The target is a DUF222 domain-containing protein from the Pseudonocardiaceae. Its site is a mostly helical surface that mixes aromatic and aliphatic side chains with charged ones, and the binder is a helical miniprotein of 74 residues.

Target sequence: MSWEDFYRRRDALDAAVTAACARSDARLPAVAEDPLAGSSMGTEDLISTEGIAAALHYRWMLLLTSRVDLALLEAERTRGDRVEAVTSAWHRTAETEPALRRVLDANPVPEASLAREHRMLALAAGLAEDGDSEDDVDRIGATFLGLVRSAPKPATRRSPLSGLLRKLALTA

Starting binder: MKVEELFEYMSNRIEEYIEDEDELKIFRSRVKRVKEEIKNIEDDDKKEVIIEEFFSVNTDNVGEIYEEAEKKLS

The predicted pose of the binder on its target:
């Protein structure tokens, strides 16, 4: 391991996101399309789209965890709701990292990677506890994330009435 | 050099660059989560990938800090 390995990994992941976002379907390119794929020291796990997706999801988790932890500190200070804090942090992370989120939405992410996110969200939101079974925690987190992603966006989001008004404007 | 010693050294050095108290608390929590993750892994190559992912997000000064760690831990 050398210091160039850290920059090489950052650059490889940045390149993968850029390349995928240049495509209309946001799919990760085949590993043979980029000379950074498959043979560089410090990136040997990035030889497949599954490996790249897992690495991109871990980057997402590092960024998401930071916002969740900060949002929970703020909620504790203001006696705010934990579920609302975590929900807002998730959407804020997606808004701050739109290219990364788009790629993760368009590409299969390994089940083990998704389970890590489900567990973090379930525990952070107070919907599960450390003593709960891993399968229960994963199911709770998956259900919660599904609700977060499918609900109207919070904070700066329009009300259900505002959504209807936008539909009417589009038909005009 | 042991992966855990490298991670510990580099994390402690990065903490010195973090001035905001809330950001420092969050970074320490993130470090703790990674320490727990790698402790449960027997394969040093898998641990190395994990710390490379961690530091790929936090790359400012990482090269200098890694060279420093290599000298001290070799």
């Amino acid at each position: 391991m050398s210091w160039e390995d850290f920059y090489r990994r950052r650059d490889a992941l940045d390149a993968a996101v850029t390349a995928a976002c240049a495509r209309s379907d946001a799919r990760l390119p085949a590993v043979a399309e980029d000379p950074l794929a498959g043979s560089s020291m410090g990136t040997e796990d990035l030889i497949s789209t599954e490996g790249i997706a897992a690495a991109l999801h871990y980057r997402w988790m590092l960024l998401l965890t930071s916002r969740v932890d900060l949002a929970l500190l703020e909620a504790e200070r203001t006696r705010g709701d934990r579920v609302e804090a975590v929900t807002s942090a998730w959407h804020r992370t997606a808004e701050t990292e739109p290219a990364l989120r788009r790629v993760l939405d368009a590409n299969p992410v390994p089940e083990a990677s998704l389970a890590r996110e489900h567990r973090m969200l379930a525990l952070a939101a107070g919907l599960a506890e450390d003593g709960d079974s891993e399968d229960d925690v994963d199911r709770i987190g998956a259900t919660f994330l599904g609700l977060v992603r499918s609900a109207p966006k919070p904070a700066t989001r329009r009300s259900p009435l505002s959504g209807l008004l936008r539909k009417l404007a589009l038909t005009a | 050099m042991k992966v855990e010693e490298l991670f510990e050294y580099m994390s402690n050095r990065i903490e010195e660059y973090i001035e905001d108290e809330d950001e420092l608390k969050i970074f320490r929590s993130r470090v703790k989560r990674v320490k727990e993750e790698i402790k449960n892994i027997e394969d040093d190559d898998k641990k190395e990938v994990i710390i490379e992912e961690f530091f790929s997000v936090n790359t400012d000064n990482v090269g200098e800090i890694y060279e420093e760690a290599e000298k001290k831990l070799s």

All structures and binding changes here are computed rather than measured, and reflect how a model rates each variant's interface. Each candidate is made from, and compared with, the best design so far, called the parent.

The first candidate, Glu53Phe, replaces a glutamate on the binder's third helix that forms a salt bridge with target Arg9 and rests against target Tyr58. It is predicted to impair binding. The model no longer places the binder reliably, perhaps because a phenyl ring cannot replace the charge pairing.

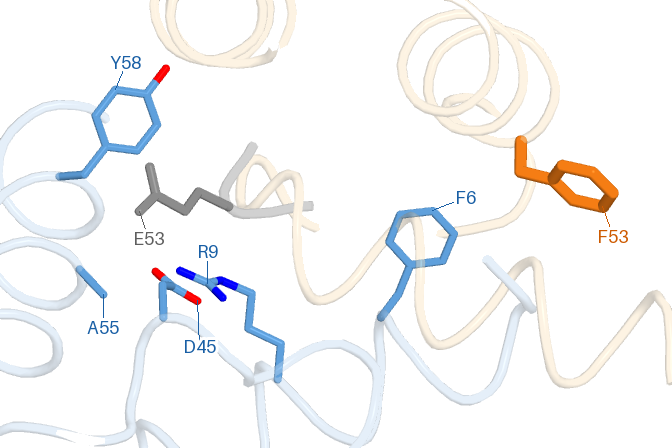
Glu53Phe laid onto the parent's pose, with the old side chain gray, the new one orange, and target residues including Phe6, Arg9 and Tyr58 blue. Throughout, dashed lines are the polar contacts of just the one model drawn; only those that persist from model to model count as bonds in the text.

Val57Ala shortens a side chain one turn along, which lies against target Arg59 and Leu62. The edit is expected to reduce affinity. The binding pose becomes uncertain, suggesting that alanine is too small to fill this patch.

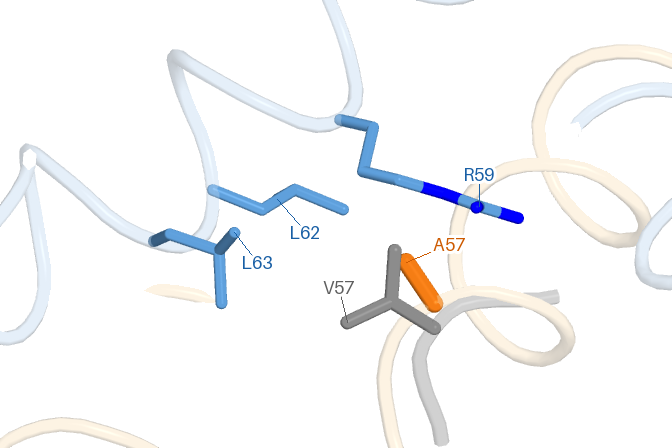
Val57Ala beside target Arg59, Leu62 and Leu63.

On the binder's second helix, Ser29Ala removes the hydroxyl from a residue that only grazes target Asp69. The predicted effect is negative. No dependable pose emerges, which so faint an original contact does not explain.

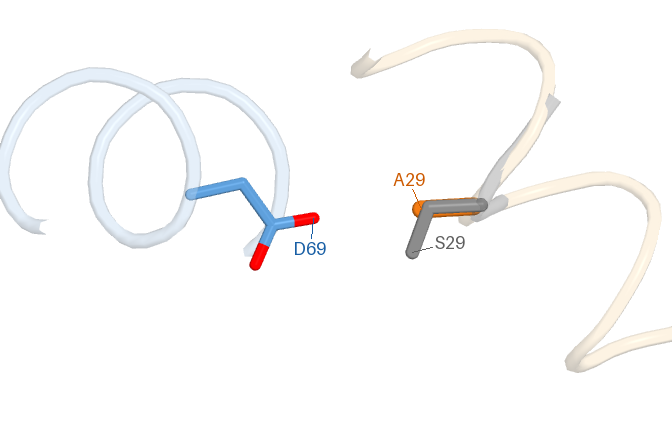
Ser29Ala laid onto the parent's pose, near target Asp69.

Ser56Glu puts a longer, acidic side chain where the third helix meets target Arg10. Binding is predicted to suffer, and the binder's placement is unclear. Although glutamate could in principle pair with arginine, there may be too little room for it here.

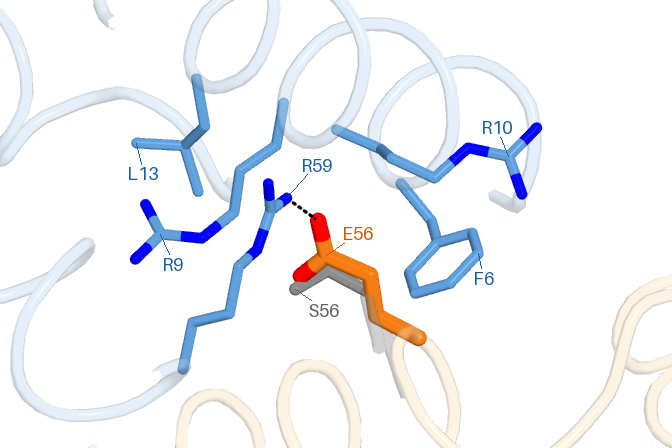
Ser56Glu among target Phe6, Arg9, Arg10, Leu13 and Arg59.

Ile51Gln/Tyr66Val alters the third and fourth helices together. Binder Ile51 just brushes target Phe6, while binder Tyr66 lies against target Met1, Ser2, Trp3 and Phe6 and hydrogen bonds to the Met1 backbone. The pair is expected to reduce affinity and leaves no trustworthy pose. Losing the tyrosine ring is a plausible cause, but the polar glutamine may also matter.

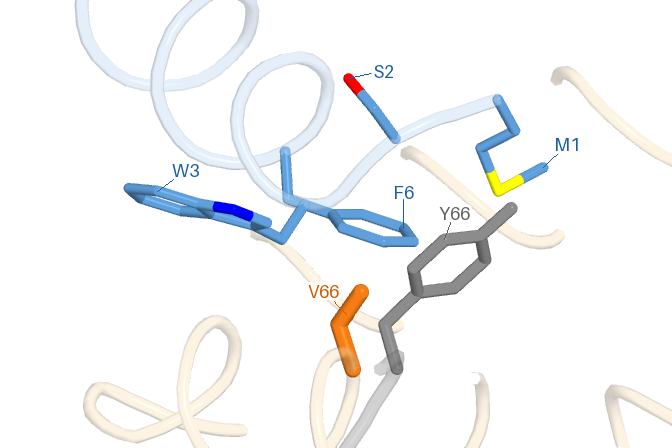
Tyr66Val laid onto the parent's pose, with target Met1, Ser2, Trp3 and Phe6.

Glu48Ala/Glu53Trp replaces two third-helix glutamates, the first touching target Met1 and the second engaging target Arg9 and Tyr58. The predicted effect is negative, with the pose unresolved. As with Glu53Phe, the lost salt bridge may be responsible, though the edits cannot be separated.

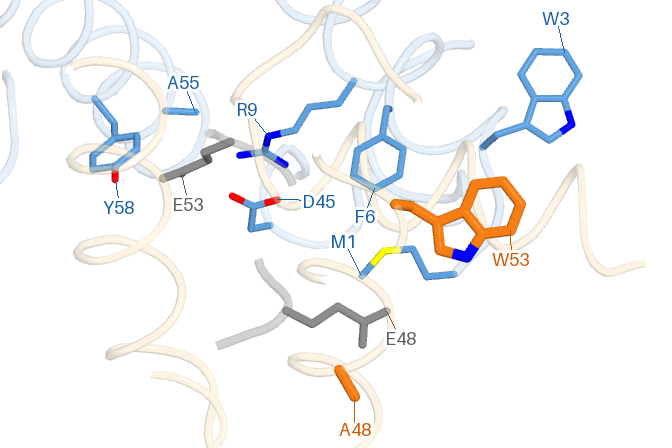
Glu48Ala/Glu53Trp laid onto the parent's pose, near target Met1, Phe6, Arg9 and Tyr58.

Ser29Lys/Glu48Arg brings positive charges to the position skimming target Asp69 and the one resting on target Met1. This candidate is predicted to improve binding and becomes the parent. Binder Lys29 forms a salt bridge with target Asp69, while binder Arg48 finds no consistent partner. The new bridge is the likelier contributor, although neither edit is tested alone. The gain comes despite binder Lys25 approaching the similarly charged target Arg77.

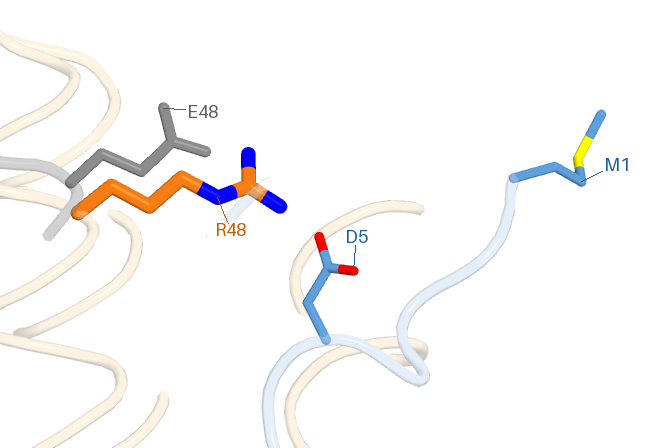
Glu48Arg near target Met1 and Asp5.

Arg48Leu swaps that unengaged arginine for a hydrophobic residue. Predicted binding is essentially unchanged, so arginine stays. The leucine reaches target Met1, but this contact apparently adds little.

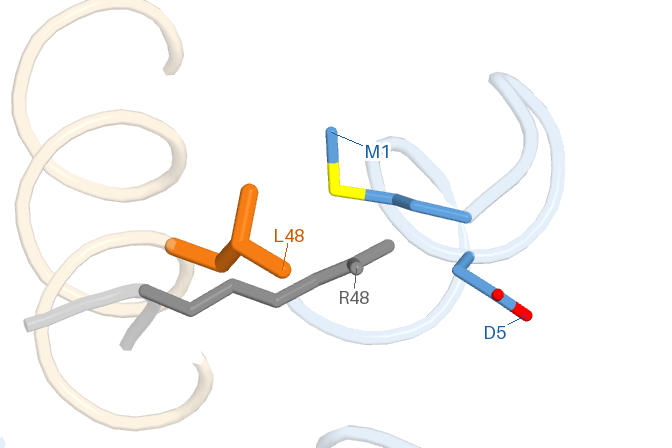
Arg48Leu near target Met1 and Asp5.

Ile50Val trims a third-helix residue in marginal contact with target Tyr58. The predicted effect is neutral, and the parent is kept. Valine touches the ring just as lightly, suggesting that the extra carbon does little at the interface.

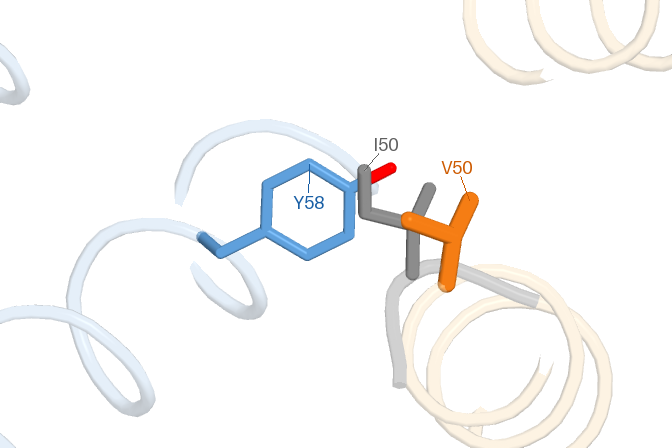
Ile50Val beside target Tyr58.

Ile26Val makes the same substitution on the second helix, where isoleucine sits against target Ser66, Asp69 and Leu70. It is expected to enhance affinity and is carried forward. Valine keeps the same partners, and binder Arg48 now meets target Met1. The smaller side chain may let the helices settle together more comfortably, though the contacts alone do not show why.

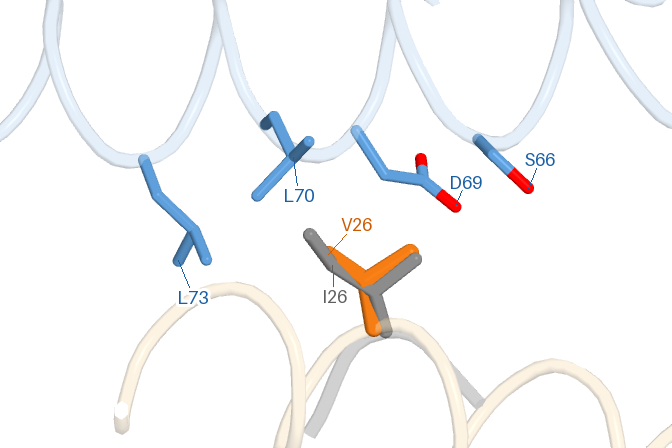
Ile26Val against target Ser66, Asp69, Leu70 and Leu73.

Arg33Glu reverses a charge on the second helix. This arginine pairs with target Asp69 in the starting design, but in the parent it only skims that residue and target Thr65. The predicted effect is positive, and the edit is kept. The glutamate scarcely reaches Thr65, so local contacts offer no explanation. Farther away, binder Val62 meets target Tyr7 and binder Glu67 hydrogen bonds to target Trp3, hinting at a shift in how the binder sits.

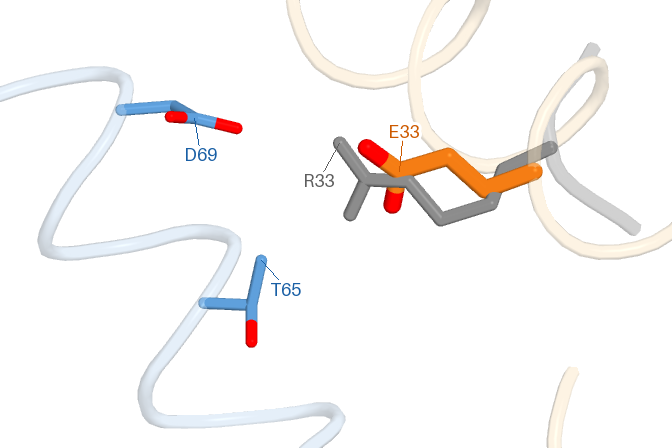
Arg33Glu near target Thr65 and Asp69.

Glu52Asp shortens an acidic third-helix residue lying against target Phe6. Affinity is expected to stay about level, and the parent stands. Aspartate holds the same contact and still presents a charge to a nonpolar ring, which may be why little changes.

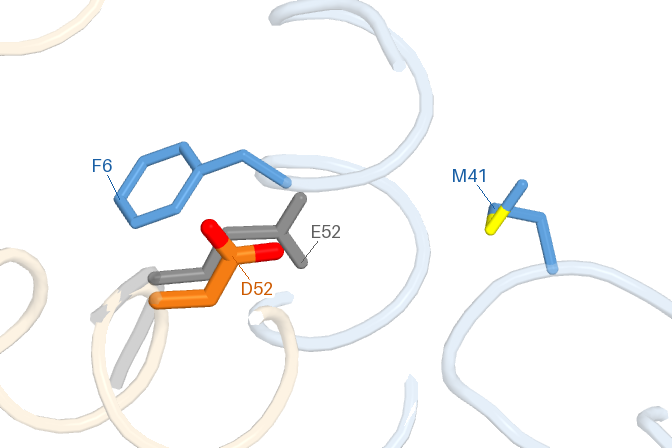
Glu52Asp beside target Phe6 and Met41.

Tyr66Val, now on its own, removes the fourth-helix ring that contacts target Trp3 and Phe6. It is predicted to impair binding. Valine retains Trp3 but loses Phe6, and binder Val62 and Glu67 lose their contacts with target Tyr7 and Trp3, respectively. The large ring probably helps seat this whole helix.

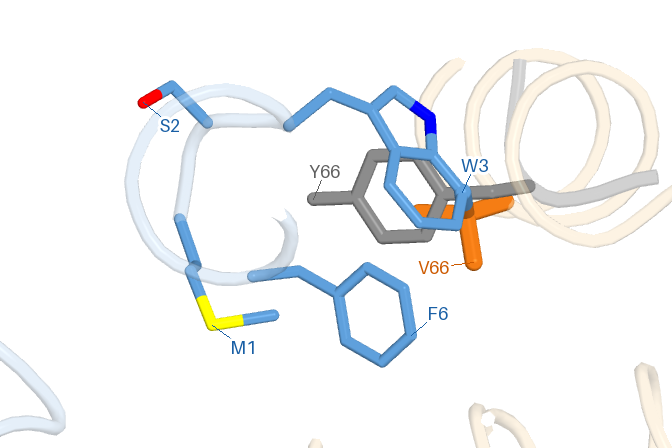
Tyr66Val with target Met1, Ser2, Trp3 and Phe6.

Gly63Ala adds a methyl group on the same helix, at the fringe of target Trp3 and Tyr7. No real change in binding is predicted, so glycine remains. Alanine rests on Trp3 while binder Glu67 lets go of it, possibly an even trade.

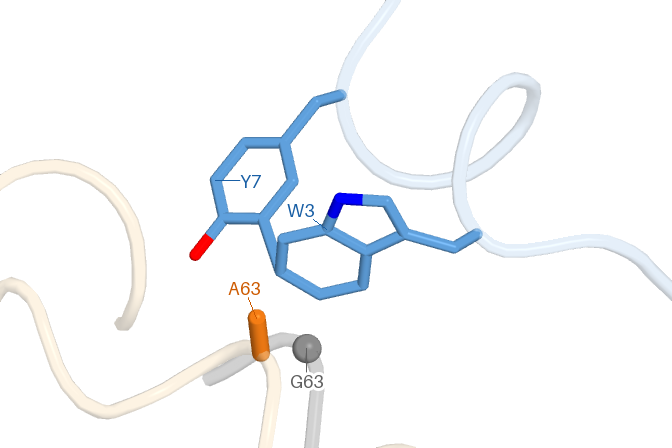
Gly63Ala near target Trp3 and Tyr7.

Glu52Leu makes the glutamate facing target Phe6 hydrophobic. The candidate is expected to enhance affinity and becomes the parent. Leucine keeps the contact and, unlike glutamate or aspartate, offers the ring an uncharged surface, a likely reason for the gain. Other contacts shift too: binder Glu23, Glu37 and Asp45 now reach target Leu70, Tyr58 and Met1, respectively, while binder Val62 leaves target Phe6 and Tyr7.

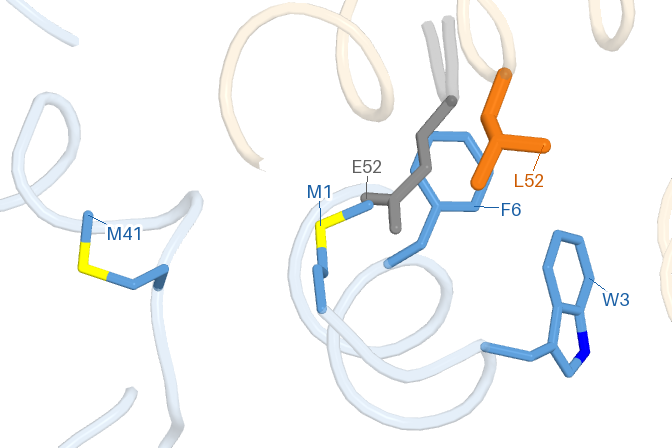
Glu52Leu among target Met1, Trp3, Phe6 and Met41.

Tyr66Glu substitutes an acid for the tyrosine, which in this parent leans on target Trp3. The predicted effect is negative. Glutamate still touches Trp3, but binder Asp45 loses its hydrogen bond to target Met1, and binder Val49 loses contact with that methionine. Like valine, glutamate seems a poor substitute for a broad aromatic face.

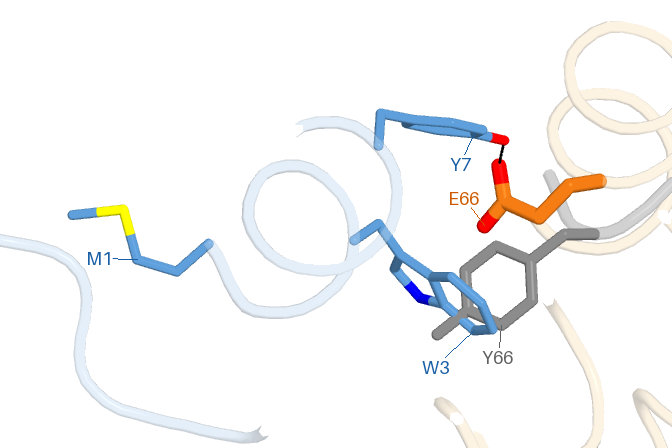
Tyr66Glu near target Met1, Trp3 and Tyr7.

The best design overall carries Ile26Val/Ser29Lys/Arg33Glu/Glu48Arg/Glu52Leu. It is predicted to bind far better than the starting design, with a confidently modelled interface.

Final binder: MKVEELFEYMSNRIEEYIEDEDELKVFRKRVKEVKEEIKNIEDDDKKRVIILEFFSVNTDNVGEIYEEAEKKLS

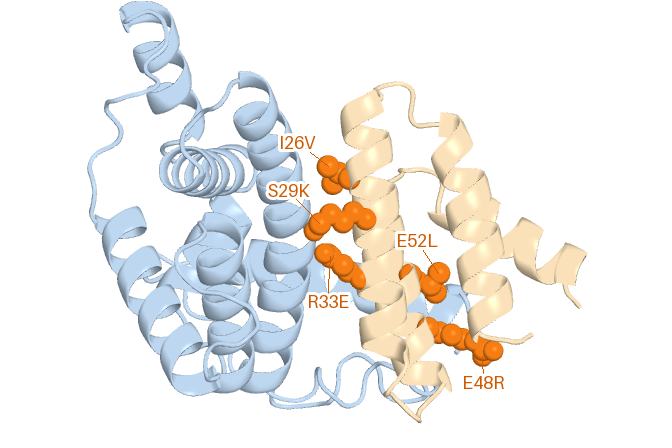
The final complex, with the target pale blue, the binder pale orange and side chains that differ from the start as orange spheres.

Against this target, the predictions favor a binder that covers the exposed nonpolar side chains and pairs with the charges beside them. That means tyrosine at binder position 66 against target Trp3, leucine rather than an acid at 52 against target Phe6, and valine rather than alanine at 57 against target Leu62 and Leu63. A compact valine at binder position 26 suits the surface around target Ser66 and Leu70. The favored salt bridges join binder Glu53 to target Arg9 and binder Lys29 to target Asp69, although the lysine is only assessed together with binder Arg48. Binder Asp22 and Glu37 also pair with target Arg77 and Arg116, but no edit probes them.

The predictions argue against aromatic residues at binder position 53, glutamate in place of the small serine at 56, alanine at 29 or 57, and valine or glutamate at 66. They tolerate leucine at 48, valine at 50 and alanine at 63. They also prefer glutamate to arginine at binder position 33 even with target Asp69 nearby, so charge matching alone is an incomplete guide at the edge of this site.